A tyrosine on one of the target's helices stood out in this site, its aromatic ring set among leucines and a valine, with an arginine and an aspartate offering charged contacts elsewhere on the surface. The target was a winged helix-turn-helix transcriptional regulator from Cyanobacteriota, possibly a single domain of it, and the binder was a helical miniprotein of 77 residues. All structures and binding effects came from computation, not experiment.

Target sequence: MAEFFSFLGDPNRLRILSFLATKELCVSDLAGLLNMSESAVSHQLRNLRAMRLVRYRKQGRNVFYHLHDHHIFHLYQAVAEHLDEPE

Starting binder: MSAAQLIGFAAILLLAAGFSKKEAKEFVREVRKEIKGLSKKEKKKIIRKKFEKAMKKSGNKKENAKELFAIFEKFLD

The predicted pose of the binder on its target:
């Protein structure tokens, strides 16, 4: 619960998830789209991987990230429920 | 996608665009009131309309508003 609440407070992390919703992207692509450093993006992707919200595949030296198919829909529903809670 | 999942996705896009948690909460509450008792098709229309209205109000003050709206549109079809 506290971890989930903290998750919603970081708009850059949510932007990463949003851009990955339609296609696979590498760190440099995300850094450009978000006007962030590659190290900041990599840090966010490590956290998202630990939460099982993103996965990656390697193609040569490139690492392409994509959403974890099943977990992301659970996230969407949990967000709606959490934001509707009285707290 | 269910209506709840779609509302949650829209809320994530609002937060990603830089809307406050308070603004995202108000969006969710307002949409849920308006869609109560409606068909899935009608709910989808209202969610889209309310999301589009919210993103248009952001103008140039929210990051990536155009891209985020385009992303949402892809999931309505």
């Amino acid at each position: 619960m506290a971890e989930f609440f903290s998750f919603l407070g970081d708009p850059n992390r949510l932007r990463i998830l949003s851009f990955l919703a339609t296609k696979e992207l590498c760190v440099s692509d995300l850094a450009g789209l978000l006007n962030m450093s590659e190290s900041a993006v990599s840090h966010q992707l490590r956290n998202l991987r630990a939460m099982r919200l993103v996965r990656y595949r390697k193609q040569g030296r490139n690492v392409f990230y994509h959403l974890h198919d099943h977990h992301i829909f659970h996230l969407y529903q949990a967000v709606a429920e959490h934001l509707d809670e009285p707290e | 996608m269910s209506a709840a999942q779609l509302i949650g996705f829209a809320a994530i896009l609002l937060l990603a665009a830089g809307f406050s948690k308070k603004e995202a909460k108000e969006f969710v509450r307002e949409v849920r009131k308006e869609i109560k008792g409606l068909s899935k098709k009608e709910k989808k229309k209202i969610i889209r309309k309310k999301f589009e209205k919210a993103m248009k109000k952001s103008g140039n003050k929210k990051e990536n508003a155009k891209e985020l709206f385009a992303i949402f549109e892809k999931f309505l079809d």

In the starting model, that tyrosine, target Tyr76, met binder residues Met1, Phe9 and Ile12. The binder's first helix covered the surrounding nonpolar surface, its second ran past target Leu83 and Asp84, and its fourth lay against target Phe19 and Thr22. Every substitution below was made in the binder.

## Variant 1: position 12

The first variant had leucine in place of Ile12, a first-helix residue nestled among target Leu14, Leu75, Tyr76 and Val79. When this substitution entered the starting design, predicted binding was greatly weakened.

The variant could not be placed reliably on the target, so its contacts were unknown. Leucine matches isoleucine in size but branches farther from the backbone, which suggested that shape mattered here as well as hydrophobicity.

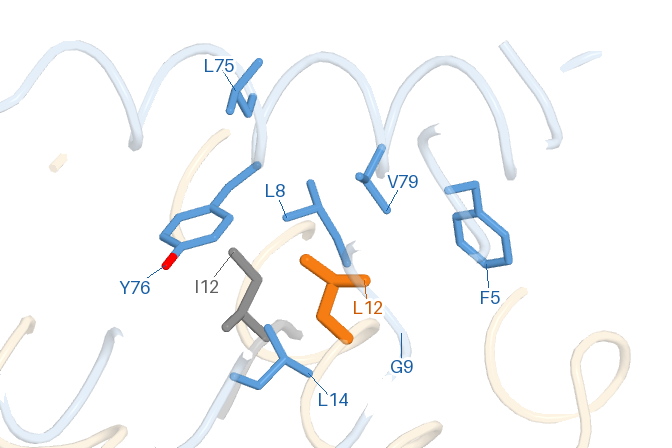
Leucine (orange) in place of Ile12 (gray), with target residues in blue, including Leu14, Leu75, Tyr76 and Val79. In every panel, a dashed line is a polar contact in that particular model; some don't hold up in repeat predictions, and the text doesn't count them.

## Variant 2: positions 13, 16 and 29

Next came phenylalanine in place of Leu13, serine in place of Ala16 and glutamate in place of Arg29. Leu13 had rested on target Ser18, Ala16 had met target Leu14 and Arg15, and Arg29 had grazed the target around Asp84. With these changes made, binding was expected to be much poorer.

No dependable arrangement emerged. A bulky ring, a hydroxyl beside nonpolar surface or an acid near other acids could each have been responsible.

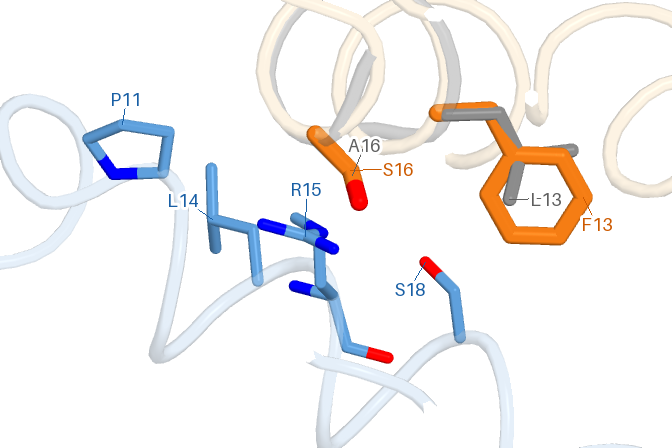
Serine in place of Ala16 and phenylalanine in place of Leu13, overlaid on the earlier pose near target Leu14, Arg15 and Ser18.

## Variant 3: positions 16, 29 and 71

Serine in place of Ala16 returned, with isoleucine in place of Arg29 and tyrosine in place of Ile71, a fourth-helix residue that had leaned on target Phe19 and Thr22. This variant was predicted to lose much of its affinity.

Its contacts could not be established. Both serine variants had fared badly, but neither tested serine alone, and both had also removed Arg29.

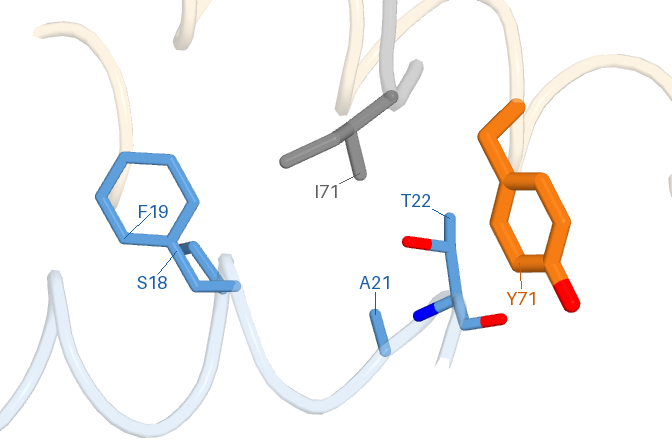
Tyrosine in place of Ile71, overlaid on the earlier pose beside target Ser18, Phe19, Ala21 and Thr22.

## Variant 4: positions 13, 32 and 74

This variant carried isoleucine in place of Leu13, tyrosine in place of Arg32 and isoleucine in place of Lys74. The old residues had touched target Ser18, Asp84 and Thr22, respectively. The computed verdict was probably a large loss in affinity.

The modelled complex was too uncertain to read. Tyrosine cannot reproduce the salt bridge that Arg32 had made with target Asp84, a plausible cost that could not be separated from the other two changes.

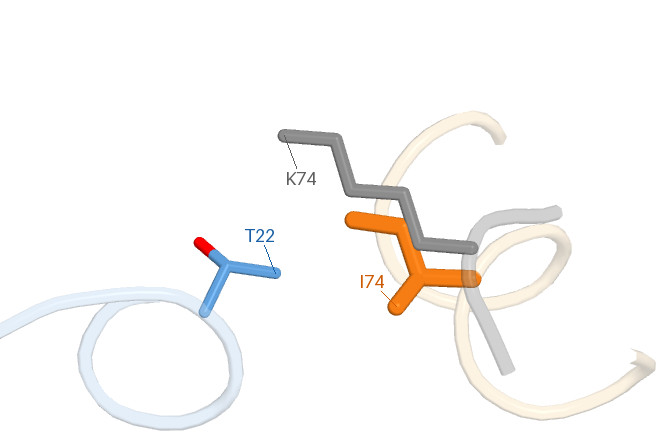
Isoleucine in place of Lys74, overlaid on the earlier pose next to target Thr22.

## Variant 5: position 5

Here the only change was glutamate in place of Gln5, which had brushed target Phe73, Tyr76 and Gln77 from early in the first helix. When it was introduced, modelled binding fell sharply.

There was no trustworthy pose to inspect. Glutamate keeps roughly the shape of glutamine while adding a negative charge, which this version of the interface may have tolerated poorly. The light original contacts did not explain so large an effect.

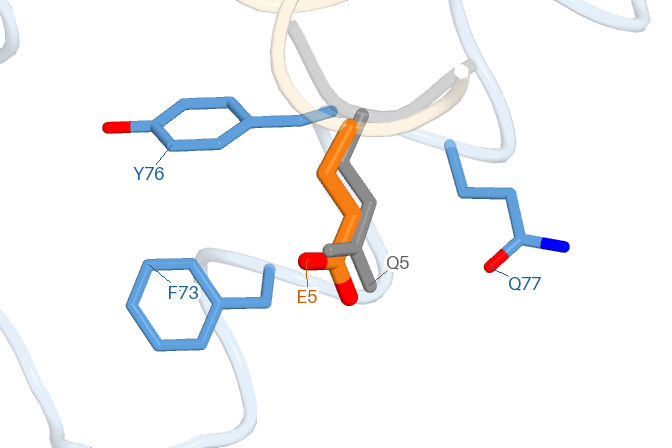
Glutamate in place of Gln5, with target Phe73, Tyr76 and Gln77.

## Variant 6: positions 13, 61 and 64

The substitutions were asparagine in place of Leu13, serine in place of Lys61 and threonine in place of Asn64. Leu13 had contacted target Ser18 and Asn64 target Phe19, while Lys61 sat in a loop with no regular partner. With all three made, predicted binding was poorer, though less drastically than in the preceding variants.

The new contacts remained unresolved. Putting a polar amide on the first helix's nonpolar face was one possible cause.

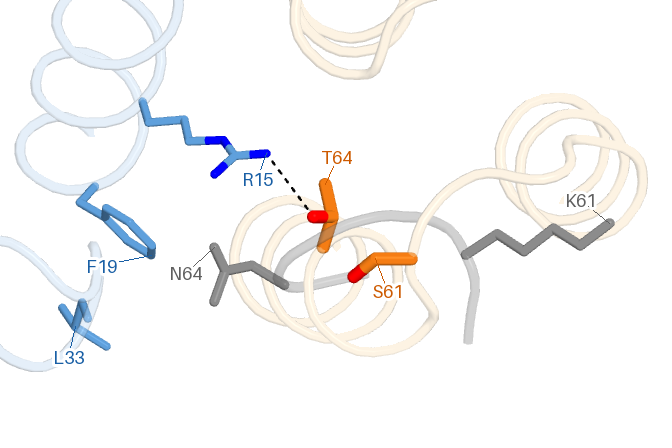
Threonine in place of Asn64 and serine in place of Lys61, with target Arg15, Phe19 and Leu33.

## Variant 7: positions 13, 21 and 74

This design combined histidine in place of Leu13, leucine in place of Lys21 and asparagine in place of Lys74. Lys21, on the second helix, had lain against target Phe5 and Leu83, and the others against target Ser18 and Thr22. The variant was expected to lose affinity heavily.

It found no convincing position on the target. Every replacement of Leu13 had now accompanied a loss, which hinted that leucine suited the spot, although it was never changed alone.

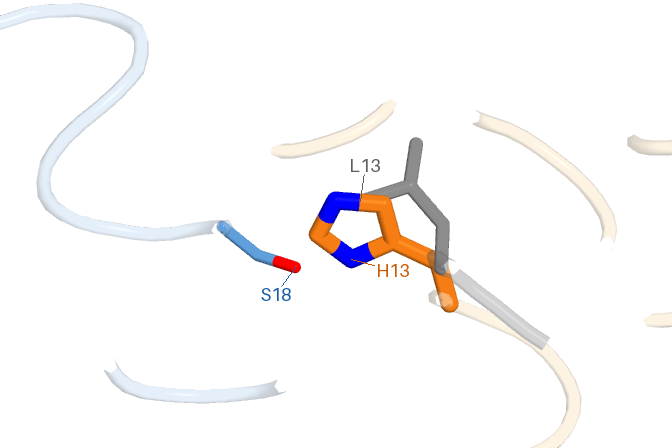
Histidine in place of Leu13, overlaid on the earlier pose beside target Ser18.

## Variant 8: positions 11, 21 and 24

Phenylalanine in place of Ala11 and phenylalanine in place of Ala24 came with glutamine in place of Lys21. Both alanines had skimmed target Leu83, a partner of Lys21, and Ala11 had also skimmed target Val79. The prediction read as a probable steep drop in affinity.

No reliable contacts could be assigned. Two large rings may have crowded the binder's own helices or the target, and losing the lysine may have contributed.

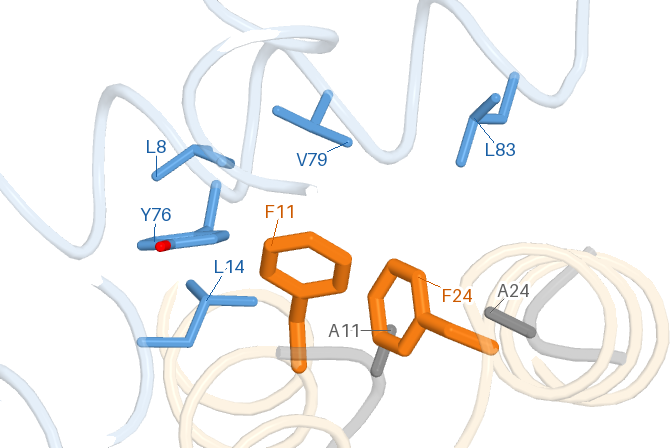
Phenylalanines in place of Ala11 and Ala24, with target residues including Tyr76, Val79 and Leu83.

## Variant 9: position 16

Tyrosine in place of Ala16 put a large ring where a methyl group had met target Leu14 and Arg15. When it was added to the best design so far, still the starting sequence, computed binding was weakened.

The ring's partners were uncertain. The first helix probably approached the target too closely here to accommodate it comfortably.

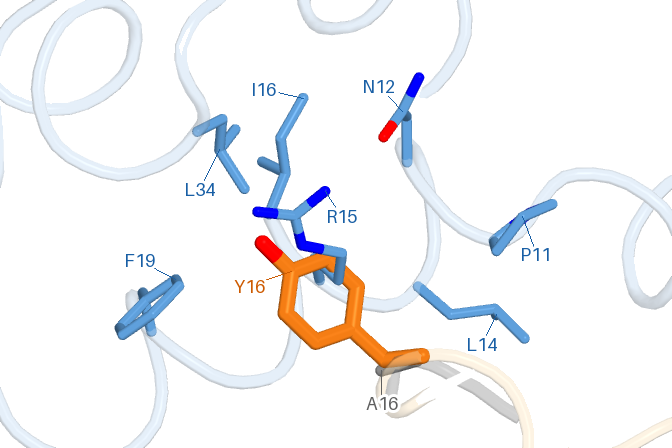
Tyrosine in place of Ala16, overlaid on the earlier pose among target residues including Pro11, Leu14, Arg15 and Phe19.

## Variant 10: position 21

Glutamate in place of Lys21 reversed the charge of the side chain lying on target Phe5 and Leu83. With this substitution, binding was expected to be far poorer.

No credible complex resulted. Lysine has a long hydrocarbon stem that can cover nonpolar neighbours, whereas glutamate is shorter and brings its charge closer to them. Reach, positive charge or both may have mattered, consistent with the earlier leucine and glutamine variants.

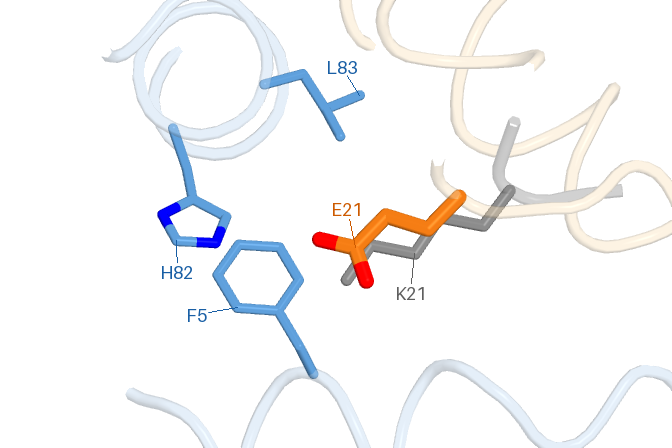
Glutamate in place of Lys21, with target Phe5, His82 and Leu83.

## Variant 11: positions 5, 7 and 29

This variant had isoleucine in place of Gln5, threonine in place of Ile7 and lysine in place of Arg29. Ile7 had sat against target Ala80, while the other two had made only glancing contacts. It was predicted to give up a great deal of affinity.

Its placement was again unreliable. The smaller, more polar threonine might have loosened packing, but no single substitution could be blamed.

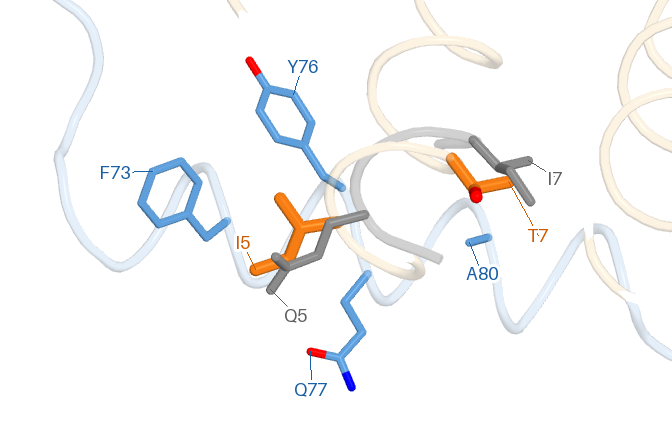
Isoleucine in place of Gln5 and threonine in place of Ile7, with target Phe73, Tyr76, Gln77 and Ala80.

## Variant 12: position 25

Leucine in place of Lys25 altered a second-helix residue that had rested on target Leu83. The computed reading was probably a major loss in affinity.

The model gave no firm view of the new contacts. Pairing two leucines can look attractive, but this position, facing the target's acidic tail, seemed to prefer a long, flexible, positively charged side chain.

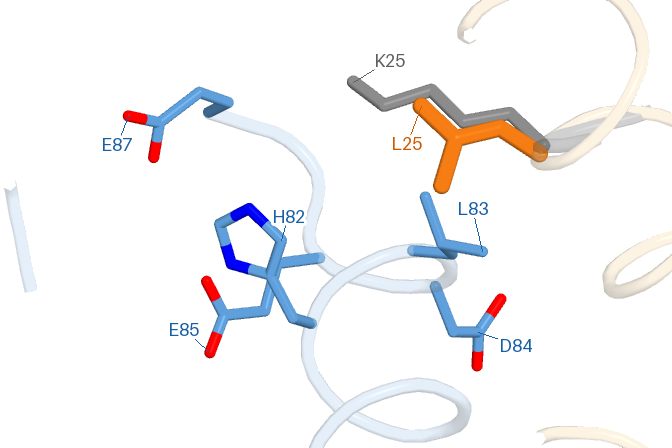
Leucine in place of Lys25, overlaid on the earlier pose near target Leu83, Asp84, Glu85 and Glu87.

## Variant 13: position 4

Leucine in place of Ala4 enlarged a first-helix residue that had scarcely reached target Tyr76, Gln77 and Ala80. This variant was predicted to gain substantial affinity, and it became the best design so far.

Leu4 settled against target Gln77, Ala80 and Glu81. It probably filled space that alanine had left open, burying the target's methyl group and the carbon stems of its polar neighbours. As the only change, it could be credited with the gain, and it was carried forward.

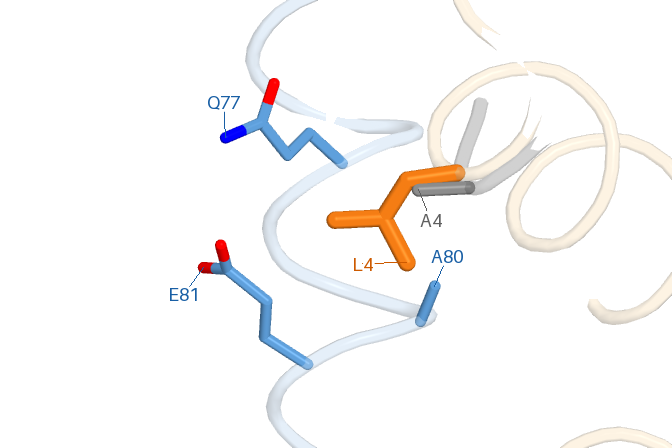
Leucine in place of Ala4, with target Gln77, Ala80 and Glu81.

## Variant 14: positions 25, 64 and 68

The Leu4 design received arginine in place of Lys25, leucine in place of Asn64 and methionine in place of Leu68. Lys25 had touched target Leu83, Asn64 had hydrogen-bonded to target Arg15 and contacted Phe19, and Leu68 had just reached target Ser18. With these made, predicted binding was better, and all three were kept.

Arg25 stayed against target Leu83 and added a hydrogen bond to its backbone. Met68 pressed on target Ser18, while Leu64 retained only a faint contact with target Arg15. Elsewhere, binder Arg29 gained a salt bridge with target Asp84, which binder Val28 no longer touched. The new interactions apparently outweighed those lost, though each substitution's share was unknown.

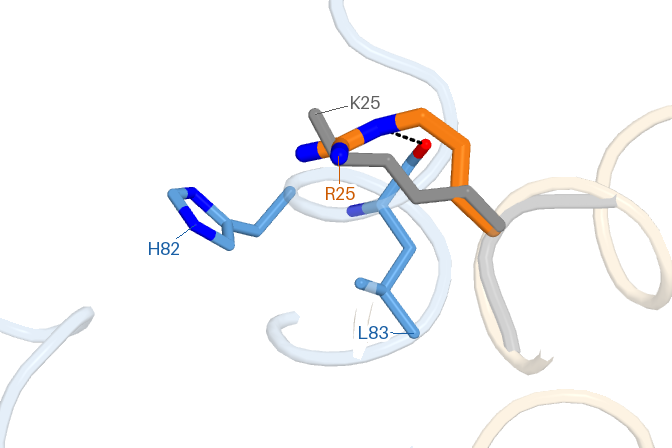
Arginine in place of Lys25, with target His82 and Leu83.

## Variant 15: positions 5, 61 and 75

Glutamate in place of Gln5 was now joined by arginine in place of Lys61 and lysine in place of Phe75. In the best design so far, Gln5 lay against target Phe73 and Gln77, Lys61 had no lasting contact, and Phe75 lightly touched target Ala21, Thr22, Phe73 and Tyr76. When these were introduced, modelled binding was severely weakened, and they were dropped.

No secure pose was obtained. The glutamate was one suspect, and exchanging an aromatic ring for a charge beside mostly nonpolar surface was another.

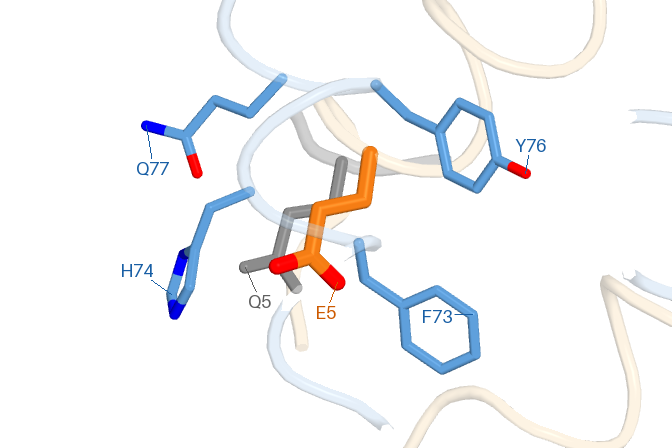
Glutamate in place of Gln5, with target Phe73, His74, Tyr76 and Gln77.

## Variant 16: positions 5, 6 and 61

Glutamate in place of Gln5 and arginine in place of Lys61 appeared again, this time with methionine in place of Leu6, which had no consistent target partner. The computed verdict was probably no real difference, so the best design so far stood.

Glu5 kept the contact with target Phe73 but not Gln77, Met6 and Arg61 found no stable partners, and binder Phe75 settled onto target Phe73. Glutamate was therefore tolerable in this setting, perhaps because the interface had more support than at the start. The comparison pointed to Lys75 as the likely problem in variant 15, although the two also differed at position 6.

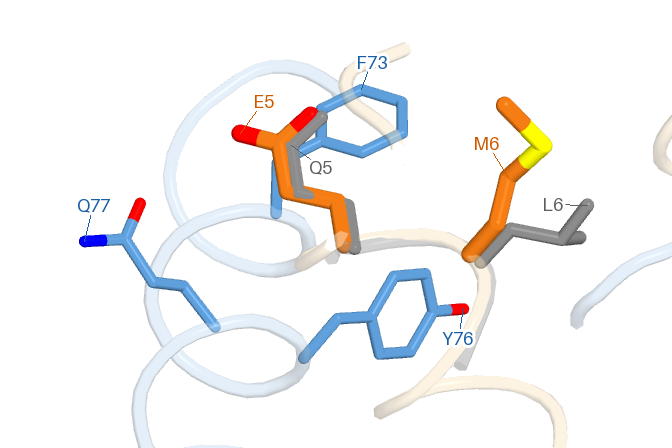
Glutamate in place of Gln5 and methionine in place of Leu6, with target Phe73, Tyr76 and Gln77.

## The resulting design

Variant 14 was the best overall, carrying Leu4, Arg25, Leu64 and Met68. It was predicted to bind far better than the start, and its interface was modelled with confidence.

Final binder: MSALQLIGFAAILLLAAGFSKKEAREFVREVRKEIKGLSKKEKKKIIRKKFEKAMKKSGNKKELAKEMFAIFEKFLD

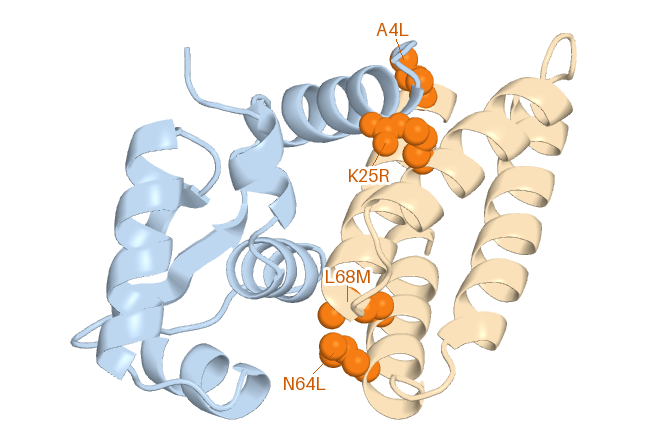
The whole final complex, with the target in pale blue, the binder in pale orange and side chains that differ from the start as orange spheres.

## What this target wanted

The predictions favoured a closely fitted, nonpolar first helix on the binder. Ile12 sat among target Leu14, Leu75, Tyr76 and Val79, supported by Phe9, Leu13 and a small Ala16. Extra bulk helped at position 4, where leucine reached target Gln77, Ala80 and Glu81.

On the second helix they favoured long, positive side chains, with Lys21 and Arg25 against target Leu83, and Arg29 and Arg32 paired with target Asp84. On the fourth, Glu67, Met68, Ile71 and Lys74 covered target Ser18, Phe19 and Thr22, though none was tested alone.

The clearest things to avoid in the binder were leucine at 12 or 25, tyrosine at 16 and glutamate at 21. Lysine at 75 was suspect, and the cost of glutamate at 5 depended on its setting. Overall, the predictions favoured preserving the snug nonpolar centre, extending the packing at its edge and keeping positive charge beside the target's acidic tail.